# A nanobody against ribosomal protein bL21

A glutamine on a strand near the N-terminus of bL21 offered both its side-chain amide and its backbone for hydrogen bonding, beside a patch of aliphatic residues. This target is large ribosomal subunit protein bL21 from Candidatus Coatesbacteria, possibly represented by a single domain, and the binder was a nanobody (VHH). Every structure and binding effect described here was predicted by computation, not measured.

Target sequence: MKAIVEIGGTQHIVEIGQEIVINRVEVPVGDDVVCDRVLGIIEDGDKVKVGKPVIEKSKVVFEVAEHIRGPKVIAFKFKKRKDYHKKKGHRQDLTRLKVKDIKV

Starting nanobody: DVQLVESGGGLVQPGGSLRLSCAASGDIFSILLTGWYRQAPGKQRELVATIFSNGATNYADSVKGRFTISRDNAKNTVYLQMNSLRPEDTAVYYCNAILKTRSGKYGQYWGQGTLVTVSS

Modelled complex:
């Protein structure tokens, strides 16, 4: 069984045990993130249920696996000055989630 | 293999209209949903509108009442009619589809994007 979820500004096809990476959420590692924007369910035998726009009472439970930073861009090409206004805009803060449960 | 190709982007003045098209081709058995996302420079990609196989539609609050998603199943094409355009609608617009291939595999597919610039 797979679910189609809207999370982190995009859509994912997921199943239990799968991991996805989204923009950072402020939830500690090991804690759950619940997504109630379930757009579809794909079951065995090609049985598909789609939402209007969401399937009510369905949710996907994720566990926060880790918080990571996006690719480290080495900005070492700075000559001898420091960027005094770019203190926070250089990295994507991301969160890896593991699908813990799909509640239909 | 599946391809999504967007077209219809361009430069338009505030208050103007554009119609985007997303043509799907290739190894397609059935389409579950198709949608439009957009990404402005330096911003994260965001959902604009989705149309589902059952005909249901979903819109971001920022475009409700101005944008309309529709489809032509004979052409495997989804449209985004964009009316009353504003400078904040400036972005690359991406088509996205979740569909089943003829081998029975479900997948998510993205187009290359089409640029919409709303500028006076």
């Amino acid at each position: 069984m797979k679910a189609i979820v809207e999370i982190g500004g995009t859509q994912h096809i997921v199943e239990i045990g799968q991991e996805i990476v989204i923009n950072r959420v402020e939830v500690p590692v090991g804690d759950d993130v619940v997504c109630d924007r379930v757009l579809g369910i794909i079951e065995d035998g090609d049985k598909v249920k789609v939402g209007k726009p969401v399937i009510e009472k369905s949710k996907v439970v994720f566990e926060v696996a880790e918080h990571i930073r996006g690719p480290k861009v080495i900005a070492f090409k700075f000559k001898k000055r420091k960027d005094y206004h770019k203190k926070k805009g250089h990295r994507q803060d991301l969160t890896r989630l593991k699908v813990k449960d799909i509640k239909v | 293999d599946v391809q999504l190709v967007e077209s219809g982007g361009g430069l338009v003045q505030p208050g103007g209209s554009l119609r985007l098209s997303c043509a799907a081709s290739g190894d397609i058995f059935s389409i579950l949903l198709t949608g439009w996302y957009r990404q402005a420079p330096g911003k994260q990609r965001e959902l604009v509108a989705t149309i589902f196989s059952n005909g249901a539609t979903n819109y971001a609050d920022s475009v409700k009442g101005r944008f309309t998603i529709s489809r032509d199943n004979a052409k495997n094409t989804v449209y985004l009619q964009m009316n009353s355009l504003r400078p904040e609608d400036t972005a690359v617009y991406y088509c996205n589809a979740i569909l089943k291939t003829r081998s029975g595999k479900y997948g998510q597919y993205w187009g290359q994007g089409t640029l919409v610039t709303v500028s006076s």

Numbering is sequential along each chain and follows no antibody scheme. The glutamine, target Q11, initially met binder Y37, N96, I98 and Q108. The nanobody's CDR2 lay along target V50 to P53, while CDR1 and CDR3 shared target I42 and V48. Each round changed the best design so far, called the template, and was compared with it.

## 1. N54G and Q108E

Together, N54G and Q108E left predicted binding about the same. In CDR2, N54 had touched target V50 and hydrogen-bonded to the target G51 backbone, whereas glycine made no steady contact. In CDR3, Q108 had bonded to the target Q11 backbone, whereas glutamate formed a salt bridge with target K2 and met target I42. The nanobody sat in a different pose, and the template was kept.

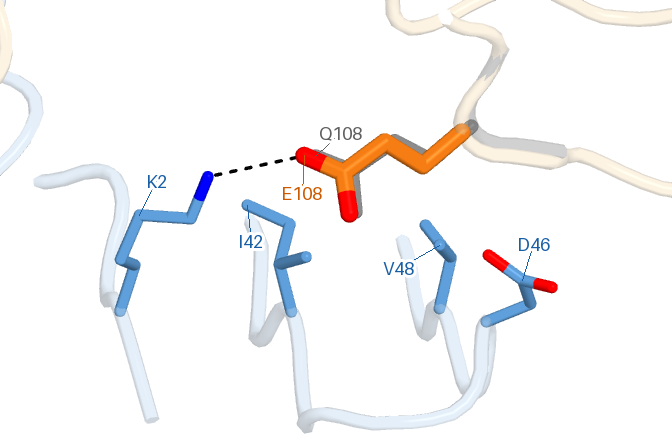
Q108E near target K2, I42, D46 and V48, with the old binder laid onto the new pose (old side chain gray, new orange, target blue). The close-ups each come from a single predicted structure, whose polar contacts are dashed; the text goes by what most predictions agree on, which may be fewer bonds.

## 2. N54S

N54S had no appreciable predicted effect and was not adopted. The shorter serine only grazed target V50 and G51, so the hydrogen bond from binder position 54 appeared dispensable.

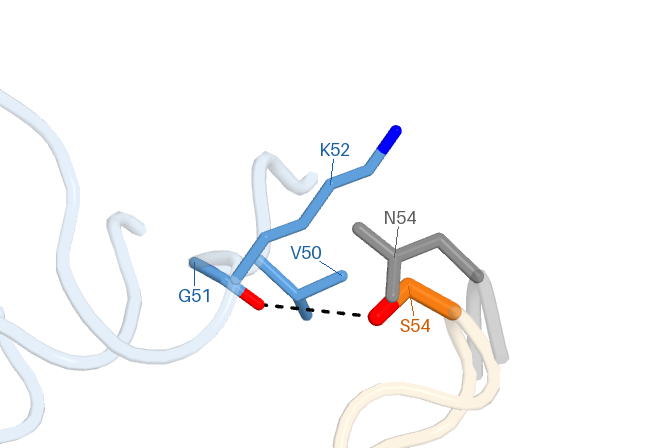
N54S beside target V50, G51 and K52.

## 3. Y106R and G107S

The CDR3 pair Y106R and G107S was predicted to weaken binding. Y106 had covered target I42 and V48 and hydrogen-bonded to target D46, while G107 lay lightly against target I13. The discarded variant had no reliable pose. Arginine may have suited the aliphatic surface poorly, but serine could also have contributed.

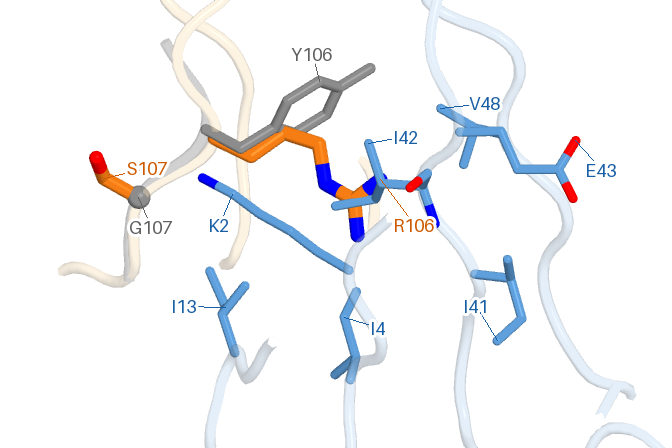
Y106R and G107S laid onto the earlier pose, near target I13, I42 and V48.

## 4. Q108N

Q108N was predicted to strengthen binding and became the template. Asparagine kept the hydrogen bond to the target Q11 backbone but rested against target I13 instead of Q11. One methylene shorter, it may have held the same amide against the strand with less flexibility.

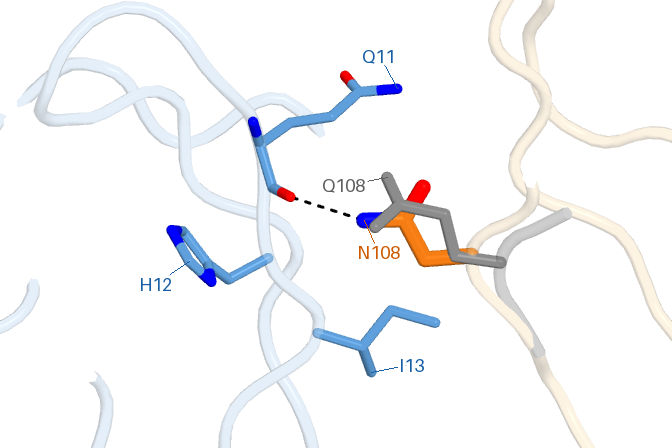
Q108N beside target Q11, H12 and I13.

## 5. L33Y and A56G

Combining L33Y with A56G weakened predicted binding greatly, and both were dropped. L33 in CDR1 had contacted target I4, and A56 in CDR2 had contacted target K52. Without a dependable pose, crowding by tyrosine could not be distinguished from the loss of alanine's methyl group.

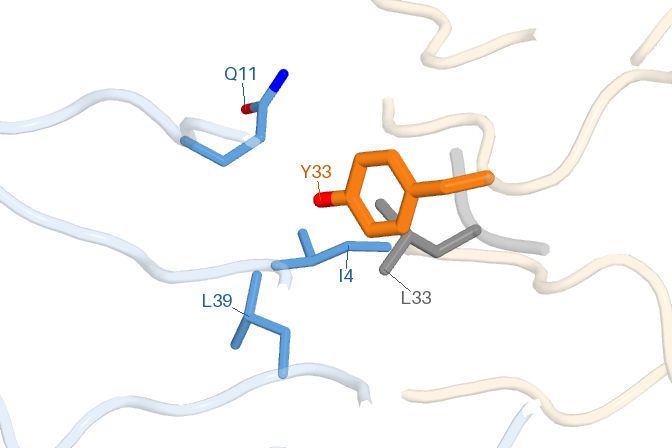
L33Y with target I4, Q11 and L39.

## 6. L33F and N58G

L33F with N58G was predicted to weaken binding and was set aside. Phenylalanine met target L39 instead of I4, while glycine gave up the contact of N58 with target P53 and only brushed target K52. The pose shifted. Binder L32, L47 and Y106 gained contacts, but Y37, Q44 and F52 lost theirs with target G9, N23 and P53, respectively. Either change could have caused the movement.

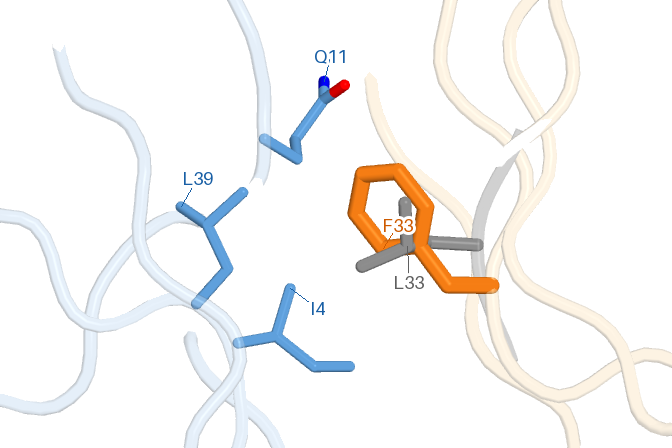
L33F with target I4, Q11 and L39.

## 7. K100R and N108E

A large predicted weakening followed K100R and N108E, so the template stood. In CDR3, K100 had formed a salt bridge with target D46, and N108 had bonded to the target Q11 backbone. No credible pose remained. Arginine preserved the charge, whereas glutamate removed an amide donor, making it the likelier, though unproven, cause.

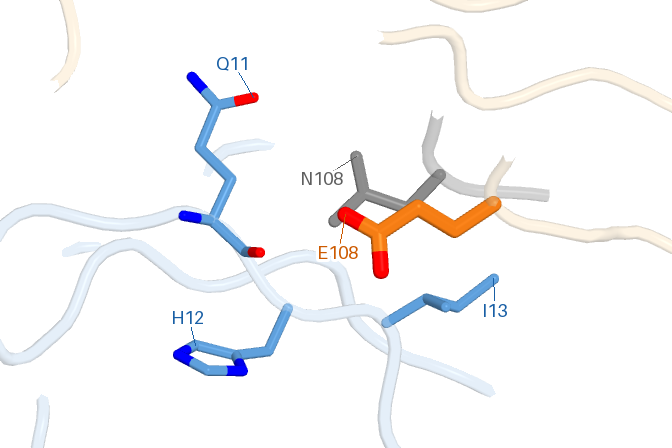
N108E beside target Q11, H12 and I13.

## 8. F52L

Predicted binding was essentially unchanged by F52L, which was not retained. The CDR2 phenylalanine had rested on target P53. Leucine reached V50 and G51 as well, although binder Y106 lost target V48. An aromatic ring seemed unnecessary against this loop.

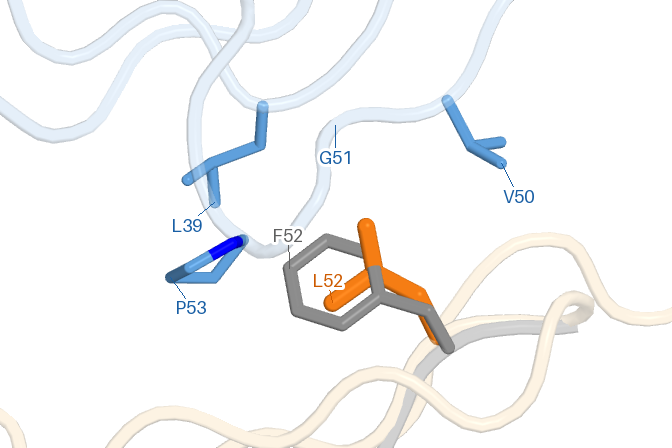
F52L among target L39, V50, G51 and P53.

## 9. L32F

L32F, in CDR1, was predicted to weaken binding, and leucine stayed. Both side chains contacted target I42 and V48, but with phenylalanine, binder Y106 lost V48 and gained target K2 and I13. Binder Y37 and F52 also lost target G9 and P53, respectively. The larger ring may have displaced its neighbour on the shared patch.

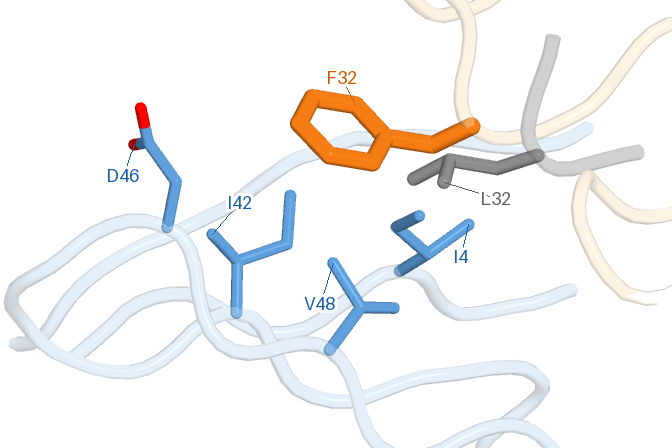
L32F near target I4, I42, D46 and V48.

## 10. N96G and I98Y

N96G and I98Y together were predicted to weaken binding severely and were discarded. In CDR3, N96 had hydrogen-bonded to target Q11, and I98 had nestled among target I4, Q11 and I13. No trustworthy pose emerged. Removing a polar partner and enlarging a closely fitted side chain were both plausible causes.

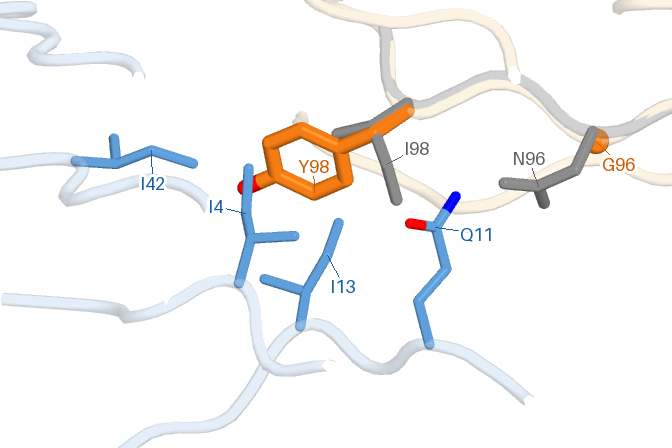
N96G and I98Y laid onto the earlier pose, near target I4, Q11 and I13.

## 11. N58M

N58M made little difference to predicted binding. Methionine kept the CDR2 contact with target P53 and extended to target L39. Its flexible, nonpolar chain suited both partners, but the added contact brought no clear benefit, and the template was unchanged.

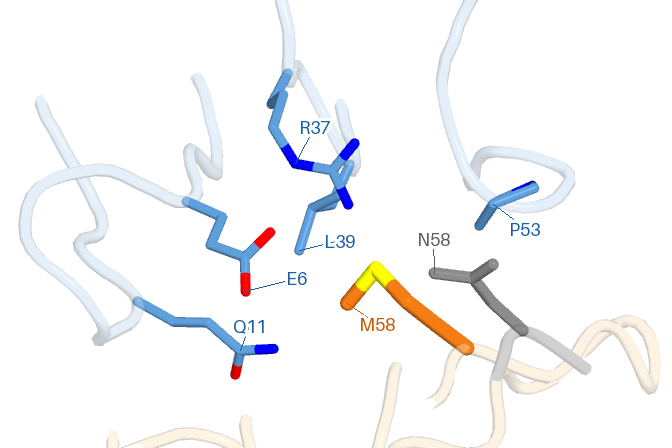
N58M near target E6, R37, L39 and P53.

## 12. Y106K

On its own, Y106K was predicted to weaken binding sharply. The tyrosine, which was retained, had lain across target I42 and V48, and the lysine variant found no reliable pose. As round 3 had hinted, a flexible cation seemed a poor substitute for a ring here, despite the nearby target D46.

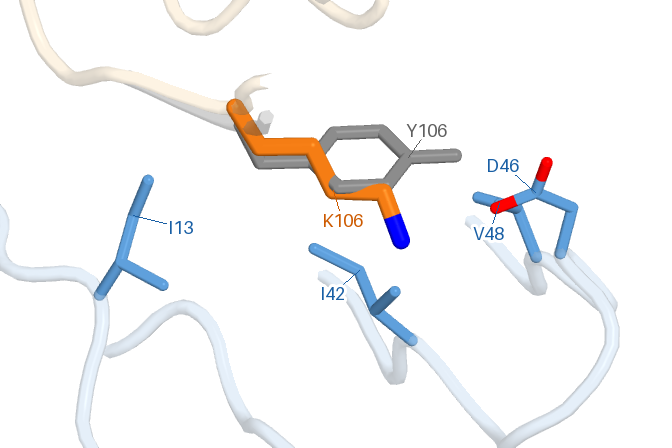
Y106K laid onto the earlier pose, near target I13, I42, D46 and V48.

## 13. F52N

With F52N, predicted binding strengthened, giving a new template. Asparagine exchanged the contact with target P53 for one with target V50 and a hydrogen bond to the target G51 backbone, although binder Y37 lost its bond to target Q11. Leucine had reached the same residues without benefit, which suggested that the backbone hydrogen bond mattered.

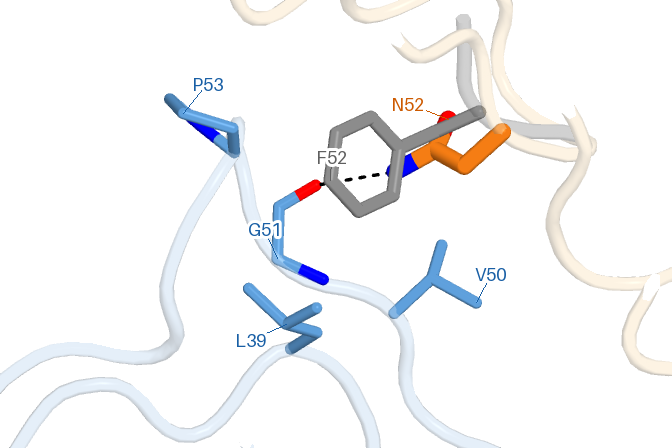
F52N among target L39, V50, G51 and P53.

## 14. L33F and I98L

Pairing L33F with I98L was predicted to weaken binding greatly, and neither was kept. In this template, L33 touched target L39, and I98 met target I4, Q11 and I13. The variant could not be placed with confidence. Added bulk at binder position 33 or altered branching at 98 might have spoiled the fit.

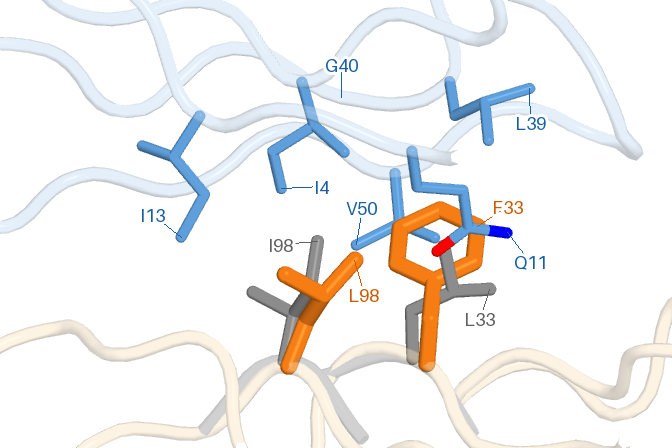
L33F and I98L near target I4, Q11, I13 and L39.

## 15. N108D

N108D alone caused a large predicted loss of binding and was rejected. Asparagine had bonded to the target Q11 backbone and touched target I13, whereas aspartate gave no dependable pose. Their shapes are similar, which pointed to the lost donor or added charge. Consistently, glutamate here had been tolerated only in the different pose of round 1.

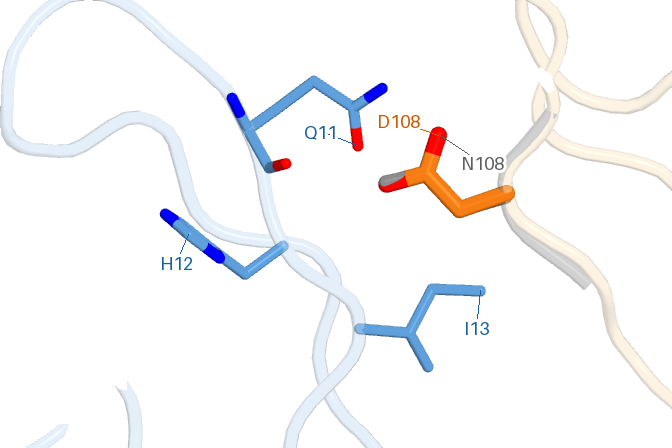
N108D laid onto the earlier pose, beside target Q11, H12 and I13.

## 16. T57M

T57M neither strengthened nor weakened predicted binding noticeably, so the template remained. Both side chains scarcely reached target P53, placing this CDR2 position at the periphery. Binder Y37 regained its bond to target Q11, for reasons the contacts did not reveal.

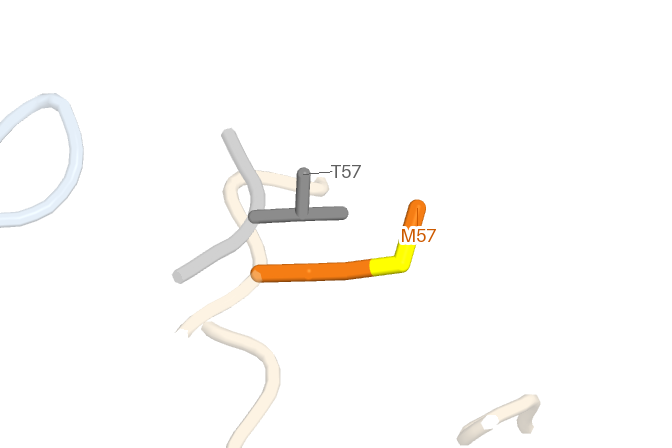
T57M, with no target residue close enough to be drawn.

## 17. N58M and N96T

N58M and N96T together were predicted to strengthen binding greatly and were carried forward. Methionine again added target L39 to the P53 contact. Threonine kept the hydrogen bond to target Q11 and also packed against it. In the framework, Y37 gained bonds to target Q11 and the T10 backbone, and R45 to the target G9 backbone. Binder L32 lost target I42, and N108 lost target I13.

The compact threonine may have seated the strand more closely. However, it was never tested alone, and N58M had been neutral only on an earlier template, so the gain belonged to the pair.

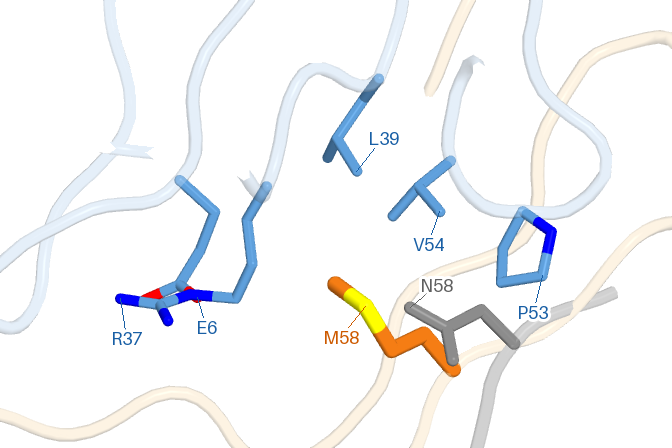
N58M near target E6, R37, L39, P53 and V54.

## 18. Y106H and G107D

Y106H with G107D left predicted binding roughly level and was not adopted. Histidine kept target I42 but lost V48, and aspartate, like glycine, hardly touched target I13. A smaller ring apparently sufficed in this pairing.

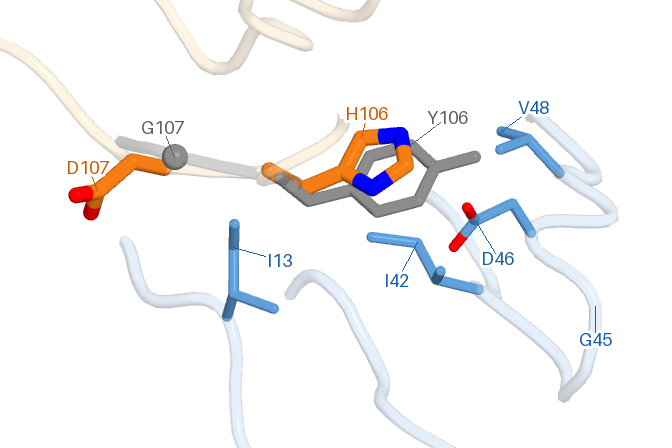
Y106H and G107D near target I13, I42, D46 and V48.

## The resulting design

The best design came from round 17 and carried F52N, N58M, N96T and Q108N. It was predicted to bind far more strongly than the starting nanobody, through a confidently modelled interface.

Final nanobody: DVQLVESGGGLVQPGGSLRLSCAASGDIFSILLTGWYRQAPGKQRELVATINSNGATMYADSVKGRFTISRDNAKNTVYLQMNSLRPEDTAVYYCTAILKTRSGKYGNYWGQGTLVTVSS

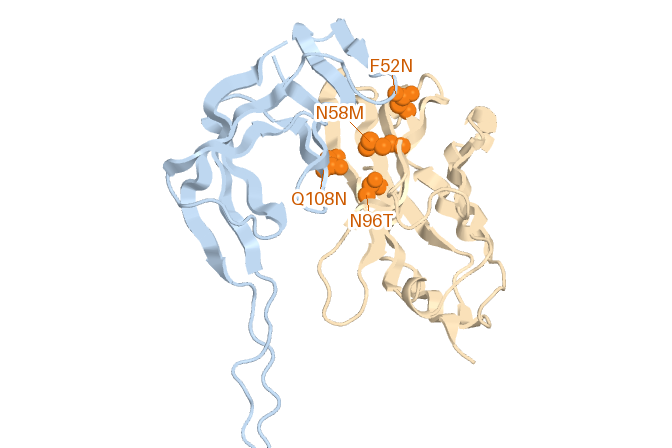
The final complex, with the target pale blue, the binder pale orange and the changed side chains as orange spheres.

## What the target wants from a binder

The predictions favored neutral hydrogen-bonding partners around target Q11: asparagine at binder position 108, threonine at 96 (together with M58), and framework Y37. Binder R45 extended this network to target G9 and T10. At the target's V50 to P53 loop, they favored asparagine at binder position 52 to bond with the G51 backbone, while binder positions 54 and 57 tolerated change.

Nonpolar contacts completed the modelled interface. Binder I98 met target I4 and I13, L33 and M58 met target L39, L32 met target V48, and a ring at 106 met target I42.

The predictions argued against a carboxylate at binder position 108 in this pose, a long cation at 106 and phenylalanine at 32. Aromatic residues at 33 and replacements of I98 also fared poorly, although these were tested only alongside other changes.